Side chain by side chain: a minibinder for YybR

The starting design is a 74-residue minibinder that lays two helices against YybR, a putative HTH-type transcriptional regulator from Pseudomonadota.

Target sequence: MSTEIRSGCPIANTLDIVGDRWSLLILRDMFNGKKTFSEFLNSPEKITTSVLTVRLNQLSATGLVQKELYQSNPKRYQYLLTDQGRDMLPVLQEMCRWANKHMPETWVAPEKFMEKRT

Starting binder sequence: SPLARELDRTIETFDRILEEYLRLLAQVLADPGGPGAAAKRARIRELEPIFDKLAKEIAILKQLVIAEEAAANQ

A model of the two together, with the target as the first chain:
């Protein structure tokens, strides 16, 4: 059911993981240094807590993100990209290139983000 | 410092409320028609706007603490 694939198409399989309106934006924010739930809520697109919860859980279940304890007293948690999650960076960069070319009213993608490497 | 302690308290409040929210959400998903589900959904709705307020407050406090520490390390 949840592990069943629609086809062998790599694009279709990628969309089954990050094809909603929010998952790539969460990854964008993680590449820009956000790590905590409260930080993700401060996105310019104004993600809700219920949507953020669902998407973080799914990104964790699919292996792109991991939740970890980074302070034990008081307990504090953060979300980090896995190696698999970090490999999404070139995908985000190409989306920015495409959007800036064809929709020039979009924000110019920051050089710092576009020069990042996996 | 007083700012650093307020930041720590606000993060702790956010995390505690988030833990309650996640527990309620899991309970409702596991038993959507169960007893108390309507009250749990009502509590979930009550908590949602609090997260936005606290997340913004945490972001502001972090900047104030950073500025305070920079001034102290002149």
């Amino acid at each position: 059911m949840s592990t069943e694939i629609r086809s062998g198409c790599p694009i279709a399989n990628t969309l089954d993981i990050v094809g909603d309106r929010w998952s790539l934006l969460i990854l964008r924010d993680m590449f820009n240094g956000k790590k905590t739930f409260s930080e993700f809520l401060n996105s310019p697109e104004k993600i809700t807590t219920s949507v953020l919860t669902v998407r973080l859980n799914q990104l964790s279940a699919t292996g792109l993100v991991q939740k970890e304890l980074y302070q034990s007293n008081p307990k504090r948690y953060q979300y980090l990209l896995t190696d698999q999650g970090r490999d999404m960076l070139p995908v985000l960069q190409e989306m920015c290139r495409w959007a800036n070319k064809h929709m020039p009213e979009t924000w110019v993608a920051p050089e710092k983000f576009m020069e990042k490497r996996t | 410092s007083p700012l650093a302690r307020e930041l720590d308290r606000t993060i702790e409040t956010f995390d505690r409320i988030l833990e309650e929210y996640l527990r309620l959400l899991a309970q409702v998903l596991a038993d959507p028609g169960g007893p108390g589900a309507a009250a749990k959904r009502a509590r979930i709705r009550e908590l949602e706007p609090i997260f936005d307020k606290l997340a913004k407050e945490i972001a502001i406090l972090k900047q104030l603490v950073i500025a305070e520490e920079a001034a102290a390390n002149q």

On the binder's first helix, Asp8 and Ile11 meet target Arg76, Phe14 and Leu18 lie against target Phe37, and Tyr21 and Leu22 reach the target helix carrying Thr49, Ser50 and Thr53. On its second helix, Phe51 touches target Thr49, Ala55 sits by target Ser38, Leu41 and Asn42, and Lys62 pairs with target Glu39.

All structures and binding effects here are computed, with nothing measured in the laboratory. Each step makes substitutions in the best binder so far, called the reference, and is compared with it.

Step 1. What does Phe14Thr do, at a first-helix position that rests against target Phe37, Ser38 and Leu41?

Prediction: The variant underperforms the reference in silico by a wide margin. It cannot be placed reliably on the target, so its contacts are unknown. Threonine is probably too small to cover the surface that the ring covers.

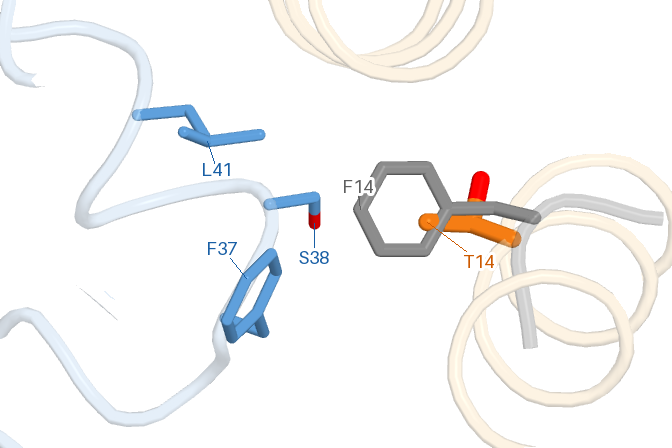
Phe14Thr beside target Phe37, Ser38 and Leu41, with the old side chain gray, the new one orange and target residues blue. These views use one predicted model apiece and draw its polar contacts as dashes; a bond that most other predictions lack is treated as absent in the text.

Step 2. Binder Leu18, one turn farther along, leans on target Phe37. How does Leu18Pro fare?

Prediction: It is computed to be strongly unfavorable, and no dependable bound structure emerges. Proline lacks leucine's nonpolar reach and cannot donate a backbone hydrogen bond, so it may both lose the contact and distort the helix.

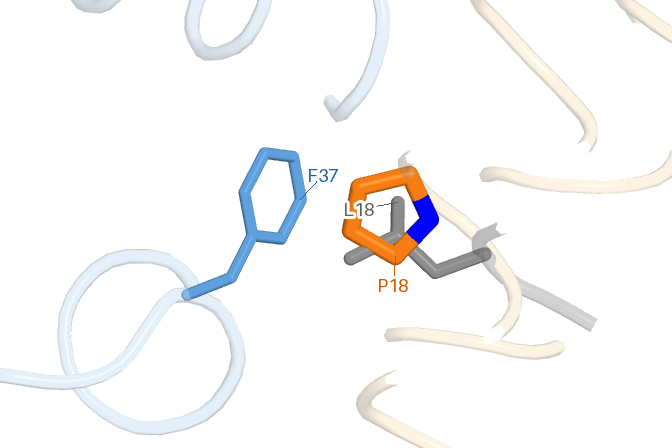
Leu18Pro, overlaid on the reference pose, with target Phe37.

Step 3. On the second helix, Ala55 nestles against target Ser38 and Leu41, and its backbone hydrogen-bonds to Asn42. What follows from Ala55Ile?

Prediction: This variant heavily underperforms in silico, and its position on the target is uncertain. A branched side chain may not fit the space occupied by alanine's methyl group.

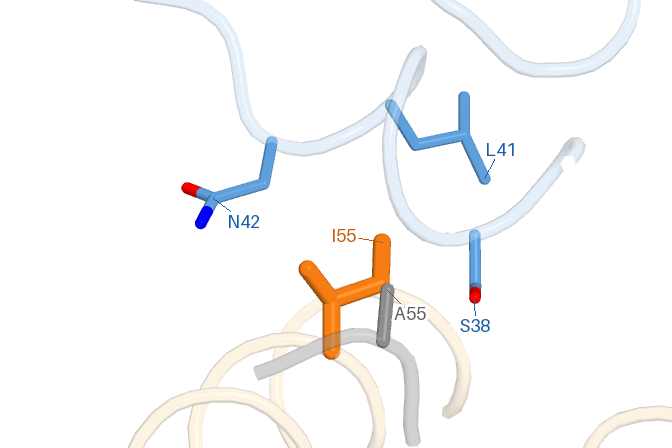
Ala55Ile with target Ser38, Leu41 and Asn42.

Step 4. What happens when Phe14Ser replaces the ring facing target Phe37, Ser38 and Leu41?

Prediction: The computed effect is very unfavorable, with no trustworthy model of the complex. Small, polar serine presumably offers little to the target's two hydrophobic side chains here.

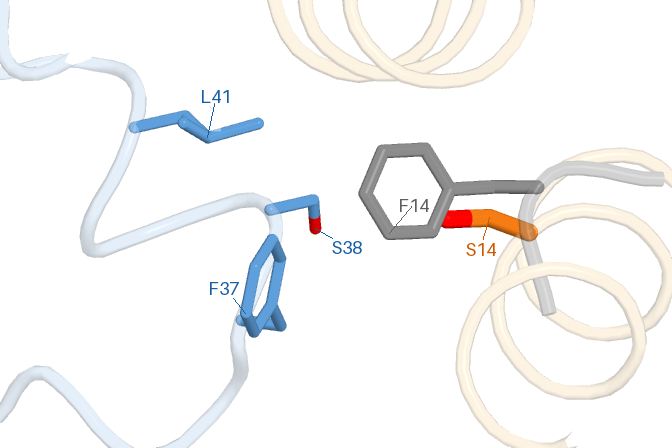
Phe14Ser with target Phe37, Ser38 and Leu41.

Step 5. Binder Leu18 contacts target Phe37, while Glu48 on the second helix grazes target Thr49 and Ser50. How do Leu18Val and Glu48Val do together?

Prediction: The pair greatly underperforms in silico and yields no reliable placement. Valine is shorter than either original residue and less suited to a helix, but this step cannot apportion the loss.

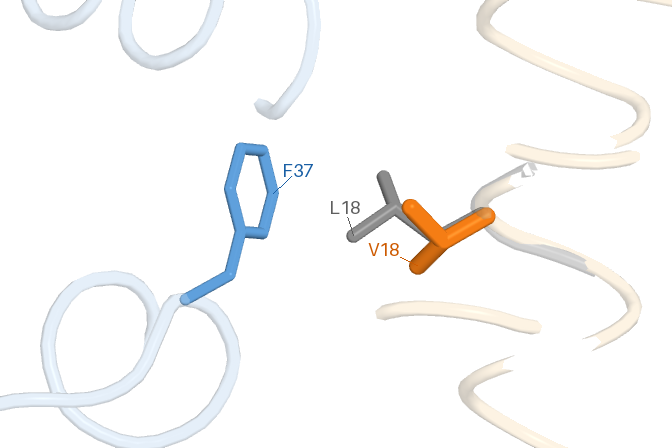
Leu18Val, superimposed on the reference pose, with target Phe37.

Step 6. Next to Phe14, which covers target Phe37, Ser38 and Leu41, binder Asp15 brushes target Lys75 and Arg76. What comes of Phe14Glu with Asp15Lys?

Prediction: The combination is computed to be highly unfavorable, and the bound arrangement is unresolved. Glutamate would bring a charge to a largely nonpolar patch, and lysine would approach two positive residues. Either could contribute.

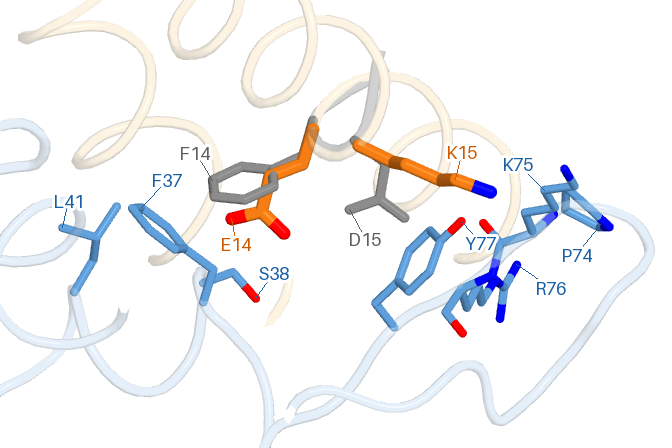
Phe14Glu and Asp15Lys on the reference pose, with target residues including Phe37, Leu41, Lys75 and Arg76.

Step 7. How does Phe14Gln, an uncharged replacement, fare against target Phe37, Ser38 and Leu41?

Prediction: It underperforms severely in silico, leaving no contacts that can be read with confidence. Glutamine is longer than serine or threonine, which suggests that length alone cannot stand in for a flat hydrophobic ring.

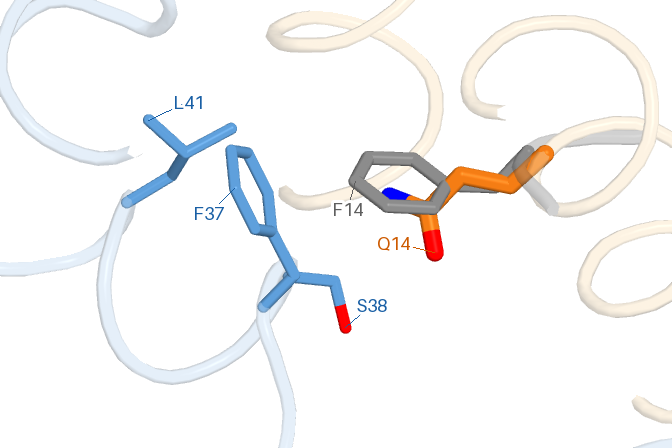
Phe14Gln, laid onto the reference pose, with target Phe37, Ser38 and Leu41.

Step 8. Binder Leu22 rests on target Thr53, two turns from Phe14 and its target partners Phe37, Ser38 and Leu41. What is the effect of Phe14Glu with Leu22Phe?

Prediction: The computed result is again very unfavorable, without a reliable complex. Losing the ring at position 14 is the likely cause, given the earlier steps, so little can be said about Leu22Phe itself.

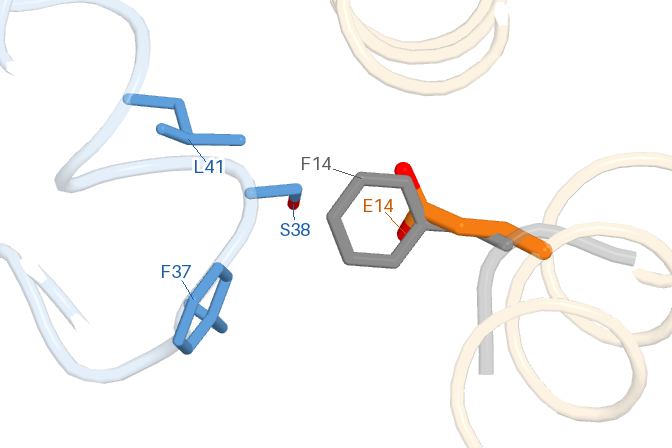
Phe14Glu, overlaid on the reference pose, with target Phe37, Ser38 and Leu41.

Step 9. What does Leu18Val do alone, where leucine meets target Phe37?

Prediction: By itself it underperforms by a large margin in silico, with no settled placement. This could account for step 5 without implicating Glu48Val. Valine is still hydrophobic, so leucine's reach or its preference for helices probably matters.

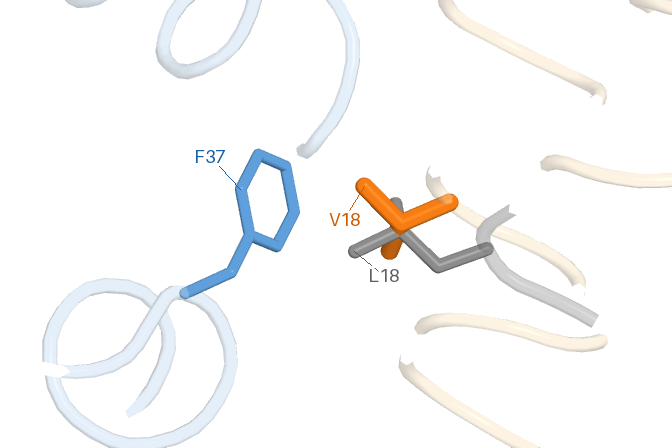
Leu18Val with target Phe37.

Step 10. On the second helix, Ile58 lightly touches target Ser38, and Lys62 forms a salt bridge with target Glu39. How do Ile58Val and Lys62Met compare with the reference?

Prediction: Together they are computed to be unfavorable, and their contacts are uncertain. Neutral methionine cannot keep the salt bridge, a plausible cost, although trimming Ile58 may also play a part.

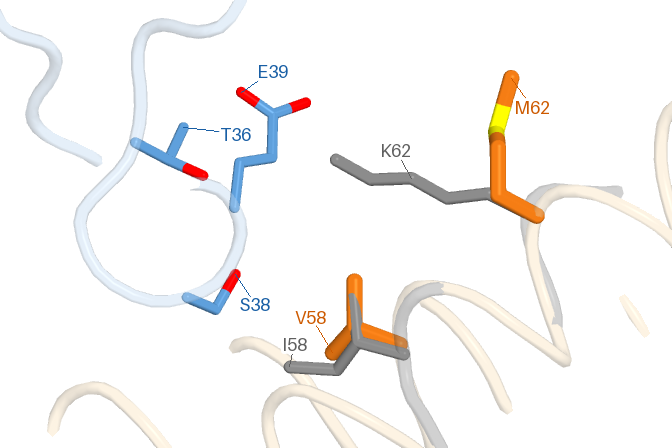
Lys62Met and Ile58Val on the reference pose, with target Thr36, Ser38 and Glu39.

Step 11. Phe14Val puts a different nonpolar side chain where the ring meets target Phe37, Ser38 and Leu41. What results?

Prediction: The substitution is computed to be strongly unfavorable, with no dependable binding geometry. Polar and nonpolar replacements alike now point to a need for phenylalanine's size or aromatic shape.

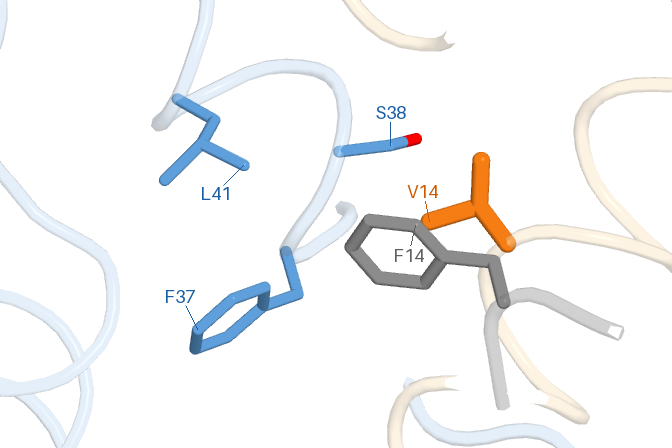
Phe14Val with target Phe37, Ser38 and Leu41.

Step 12. Ile11, on the first helix, lies along Arg76 of a target strand. What does Ile11His do?

Prediction: It underperforms in silico, and how it sits is unclear. Isoleucine may suit the hydrocarbon stretch of arginine better than a polar ring does.

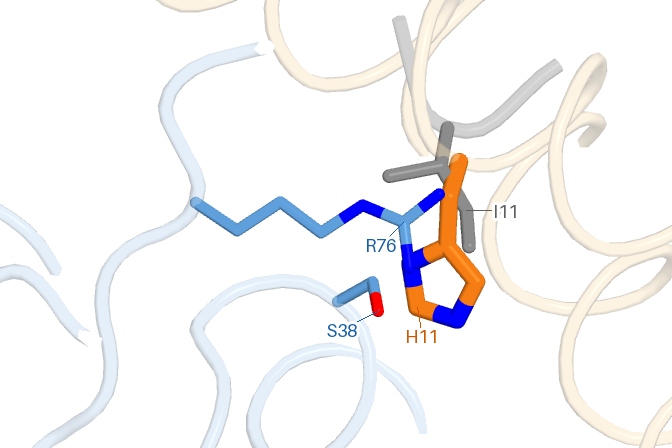
Ile11His with target Ser38 and Arg76.

Step 13. Leu25, farther along the first helix, has no persistent contact with the target. How does Leu25Lys fare?

Prediction: It is computed to be about neutral, so the starting design remains the reference. Lysine forms a hydrogen bond to target Ser50, but such a bond at the edge of the site may only replace one with water.

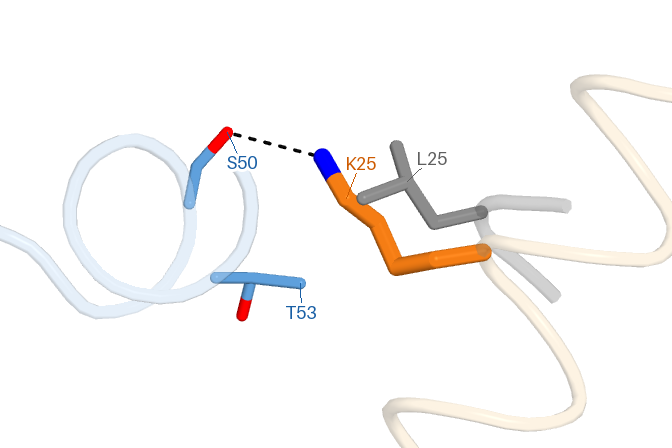
Leu25Lys with target Ser50 and Thr53.

Step 14. Phe51, on the second helix, presses against target Thr49. What follows from Phe51Leu?

Prediction: The variant outperforms the reference in silico and takes its place. Leucine only skims target Leu41 and Thr49, so the contacts do not explain the gain. A smaller side chain might let its neighbours settle more easily.

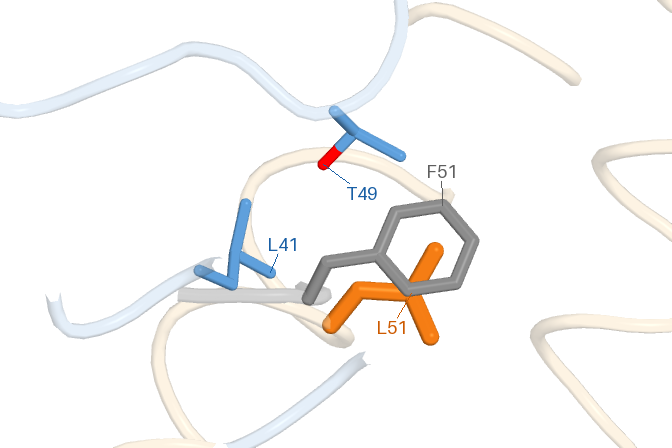
Phe51Leu with target Leu41 and Thr49.

Step 15. Glu12 on the first helix rests against target Pro74, and Asp52 on the second just reaches target Leu41 and Thr49. What happens with Glu12Asp and Asp52Gln?

Prediction: The pair is computed to be strongly favorable, and both join Leu51 in the reference. Asp12 forms a salt bridge with target Arg76, while Gln52 lies against target Leu41 and hydrogen-bonds to the backbone of Ile47. Elsewhere, binder Tyr21 gains packing against target Ser50, binder Leu25 shifts from Thr53 to Ser50, and binder Glu48 meets Thr48. The new charge pair and glutamine's longer reach could both help, and neither is tested alone.

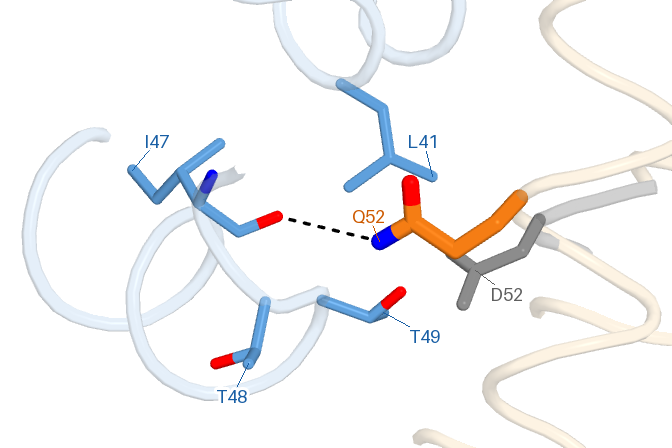
Asp52Gln with target Leu41, Ile47, Thr48 and Thr49.

Step 16. What does Ala55Thr do where alanine adjoins target Ser38 and Leu41 and bonds through its backbone to Asn42?

Prediction: It underperforms the new reference substantially in silico. Threonine touches all three residues, but the backbone hydrogen bonds from binder positions 55 and 56 to Asn42 disappear, as does the packing of binder Glu48 against target Thr49. As with isoleucine, added bulk probably keeps the helix from seating closely.

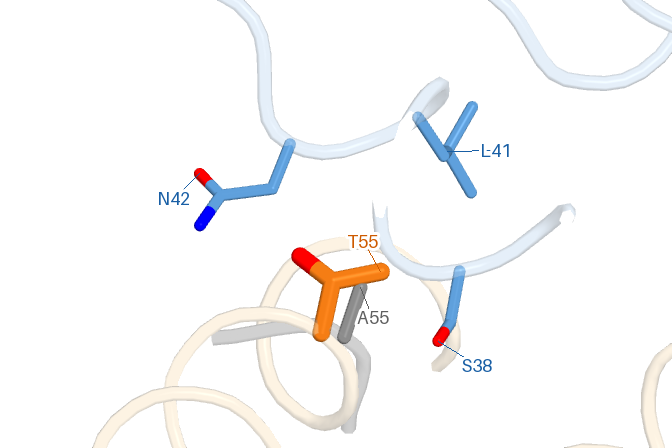
Ala55Thr with target Ser38, Leu41 and Asn42.

Step 17. Binder Glu48 now lies against target Thr48 and Thr49, hydrogen-bonding to both the backbone and side chain of Thr49. What is the effect of Glu48Gly?

Prediction: It is computed to be highly unfavorable. Glycine makes only a backbone hydrogen bond to Thr49. Binder Tyr21 and Leu25 lose their packing against target Ser50, and binder Asp8 loses its backbone bond to Arg76. New contacts from Asp12 to target Pro74 and from Leu25 to target Thr53 do not compensate. The glutamate likely anchors this region, and glycine may also loosen the helix.

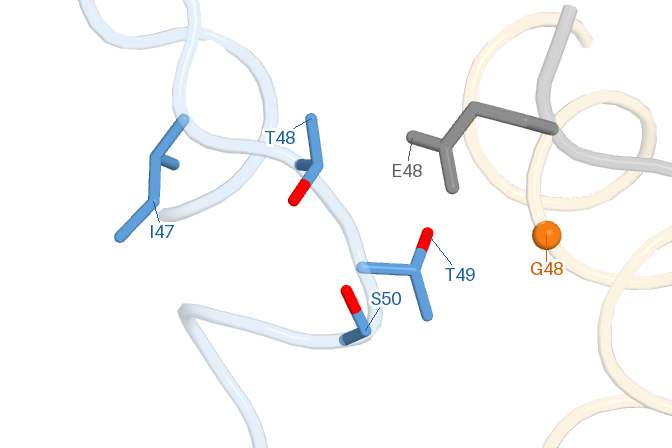
Glu48Gly with target Ile47, Thr48, Thr49 and Ser50.

Step 18. How does Leu22Gln fare, where the first-helix leucine sits against target Thr53?

Prediction: It outperforms the reference in silico and is carried forward. Glutamine stays against Thr53 and adds a hydrogen bond to it. Binder Leu25 also gains contact with Thr53, while binder Lys56 loses its backbone bond to Asn42. Threonine has both a methyl and a hydroxyl group, and glutamine seems to match that mixed character.

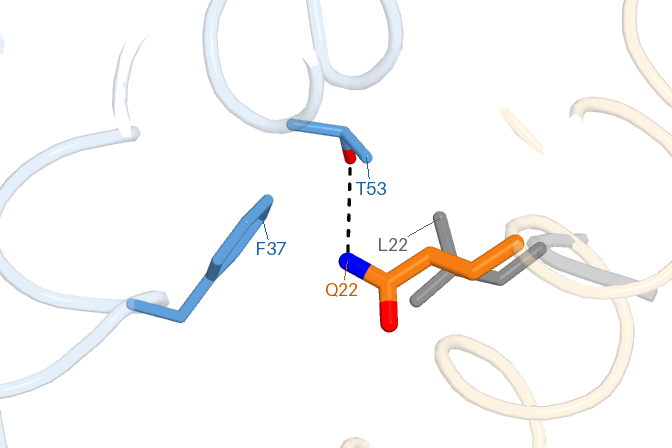
Leu22Gln with target Phe37 and Thr53.

Step 19. Binder Tyr21 covers target Thr49 and Ser50 and bonds to the Ser50 backbone, while binder Gln52 touches Leu41 and bonds to the Ile47 backbone. What comes of Tyr21Asp with Gln52His?

Prediction: The variant roughly matches the reference in silico and is not adopted. Asp21 hydrogen-bonds to target Thr49 and His52 keeps the Leu41 contact, but both bonds to the target backbone are gone. Both positions may be tolerant, or opposing effects may cancel.

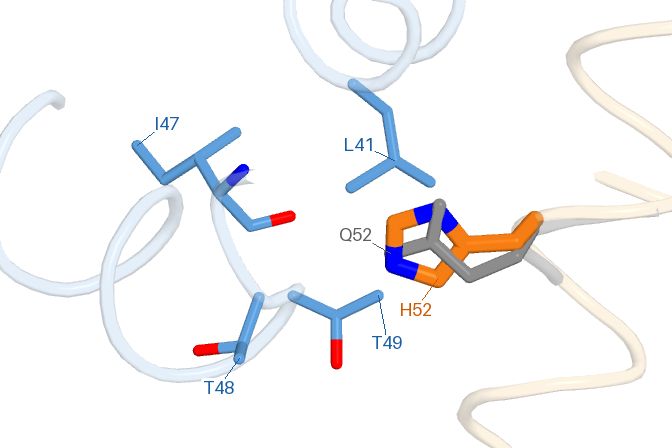
Gln52His with target Leu41, Ile47, Thr48 and Thr49.

The best design is the one from step 18, carrying Glu12Asp, Leu22Gln, Phe51Leu and Asp52Gln. It far outperforms the start in silico, and its interface is predicted with confidence.

Final binder sequence: SPLARELDRTIDTFDRILEEYQRLLAQVLADPGGPGAAAKRARIRELEPILQKLAKEIAILKQLVIAEEAAANQ

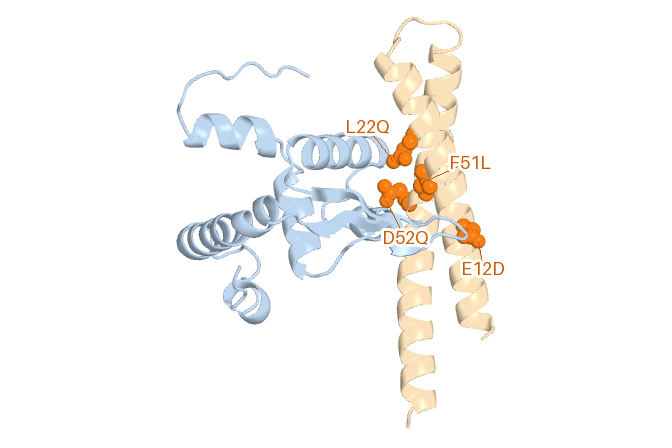
The whole final complex, with the target pale blue, the binder pale orange and side chains that differ from the start as orange spheres.

The predictions favor a binder with a closely fitted hydrophobic centre over target Phe37, Ser38 and Leu41. That means phenylalanine's large ring at position 14, leucine at 18, and a side chain as small as alanine at 55, where the binder's backbone approaches target Asn42.

Around that centre they favor mostly polar partners. Binder Glu48 hydrogen-bonds to target Thr49, Gln22 bonds to target Thr53, and Asp8 and the nonpolar Ile11 attend target Arg76. Asp12, which also pairs with that arginine, and Gln52, which reaches the target's Ile47 backbone, are supported only as a pair. Keeping Lys62 opposite target Glu39 likewise rests on a double substitution. Leucine is preferred to phenylalanine at 51, while position 25, and 21 and 52 taken together, allow some variation.

The changes they argue against are smaller or polar residues at 14, valine or proline at 18, branched residues at 55, histidine at 11 and glycine at 48.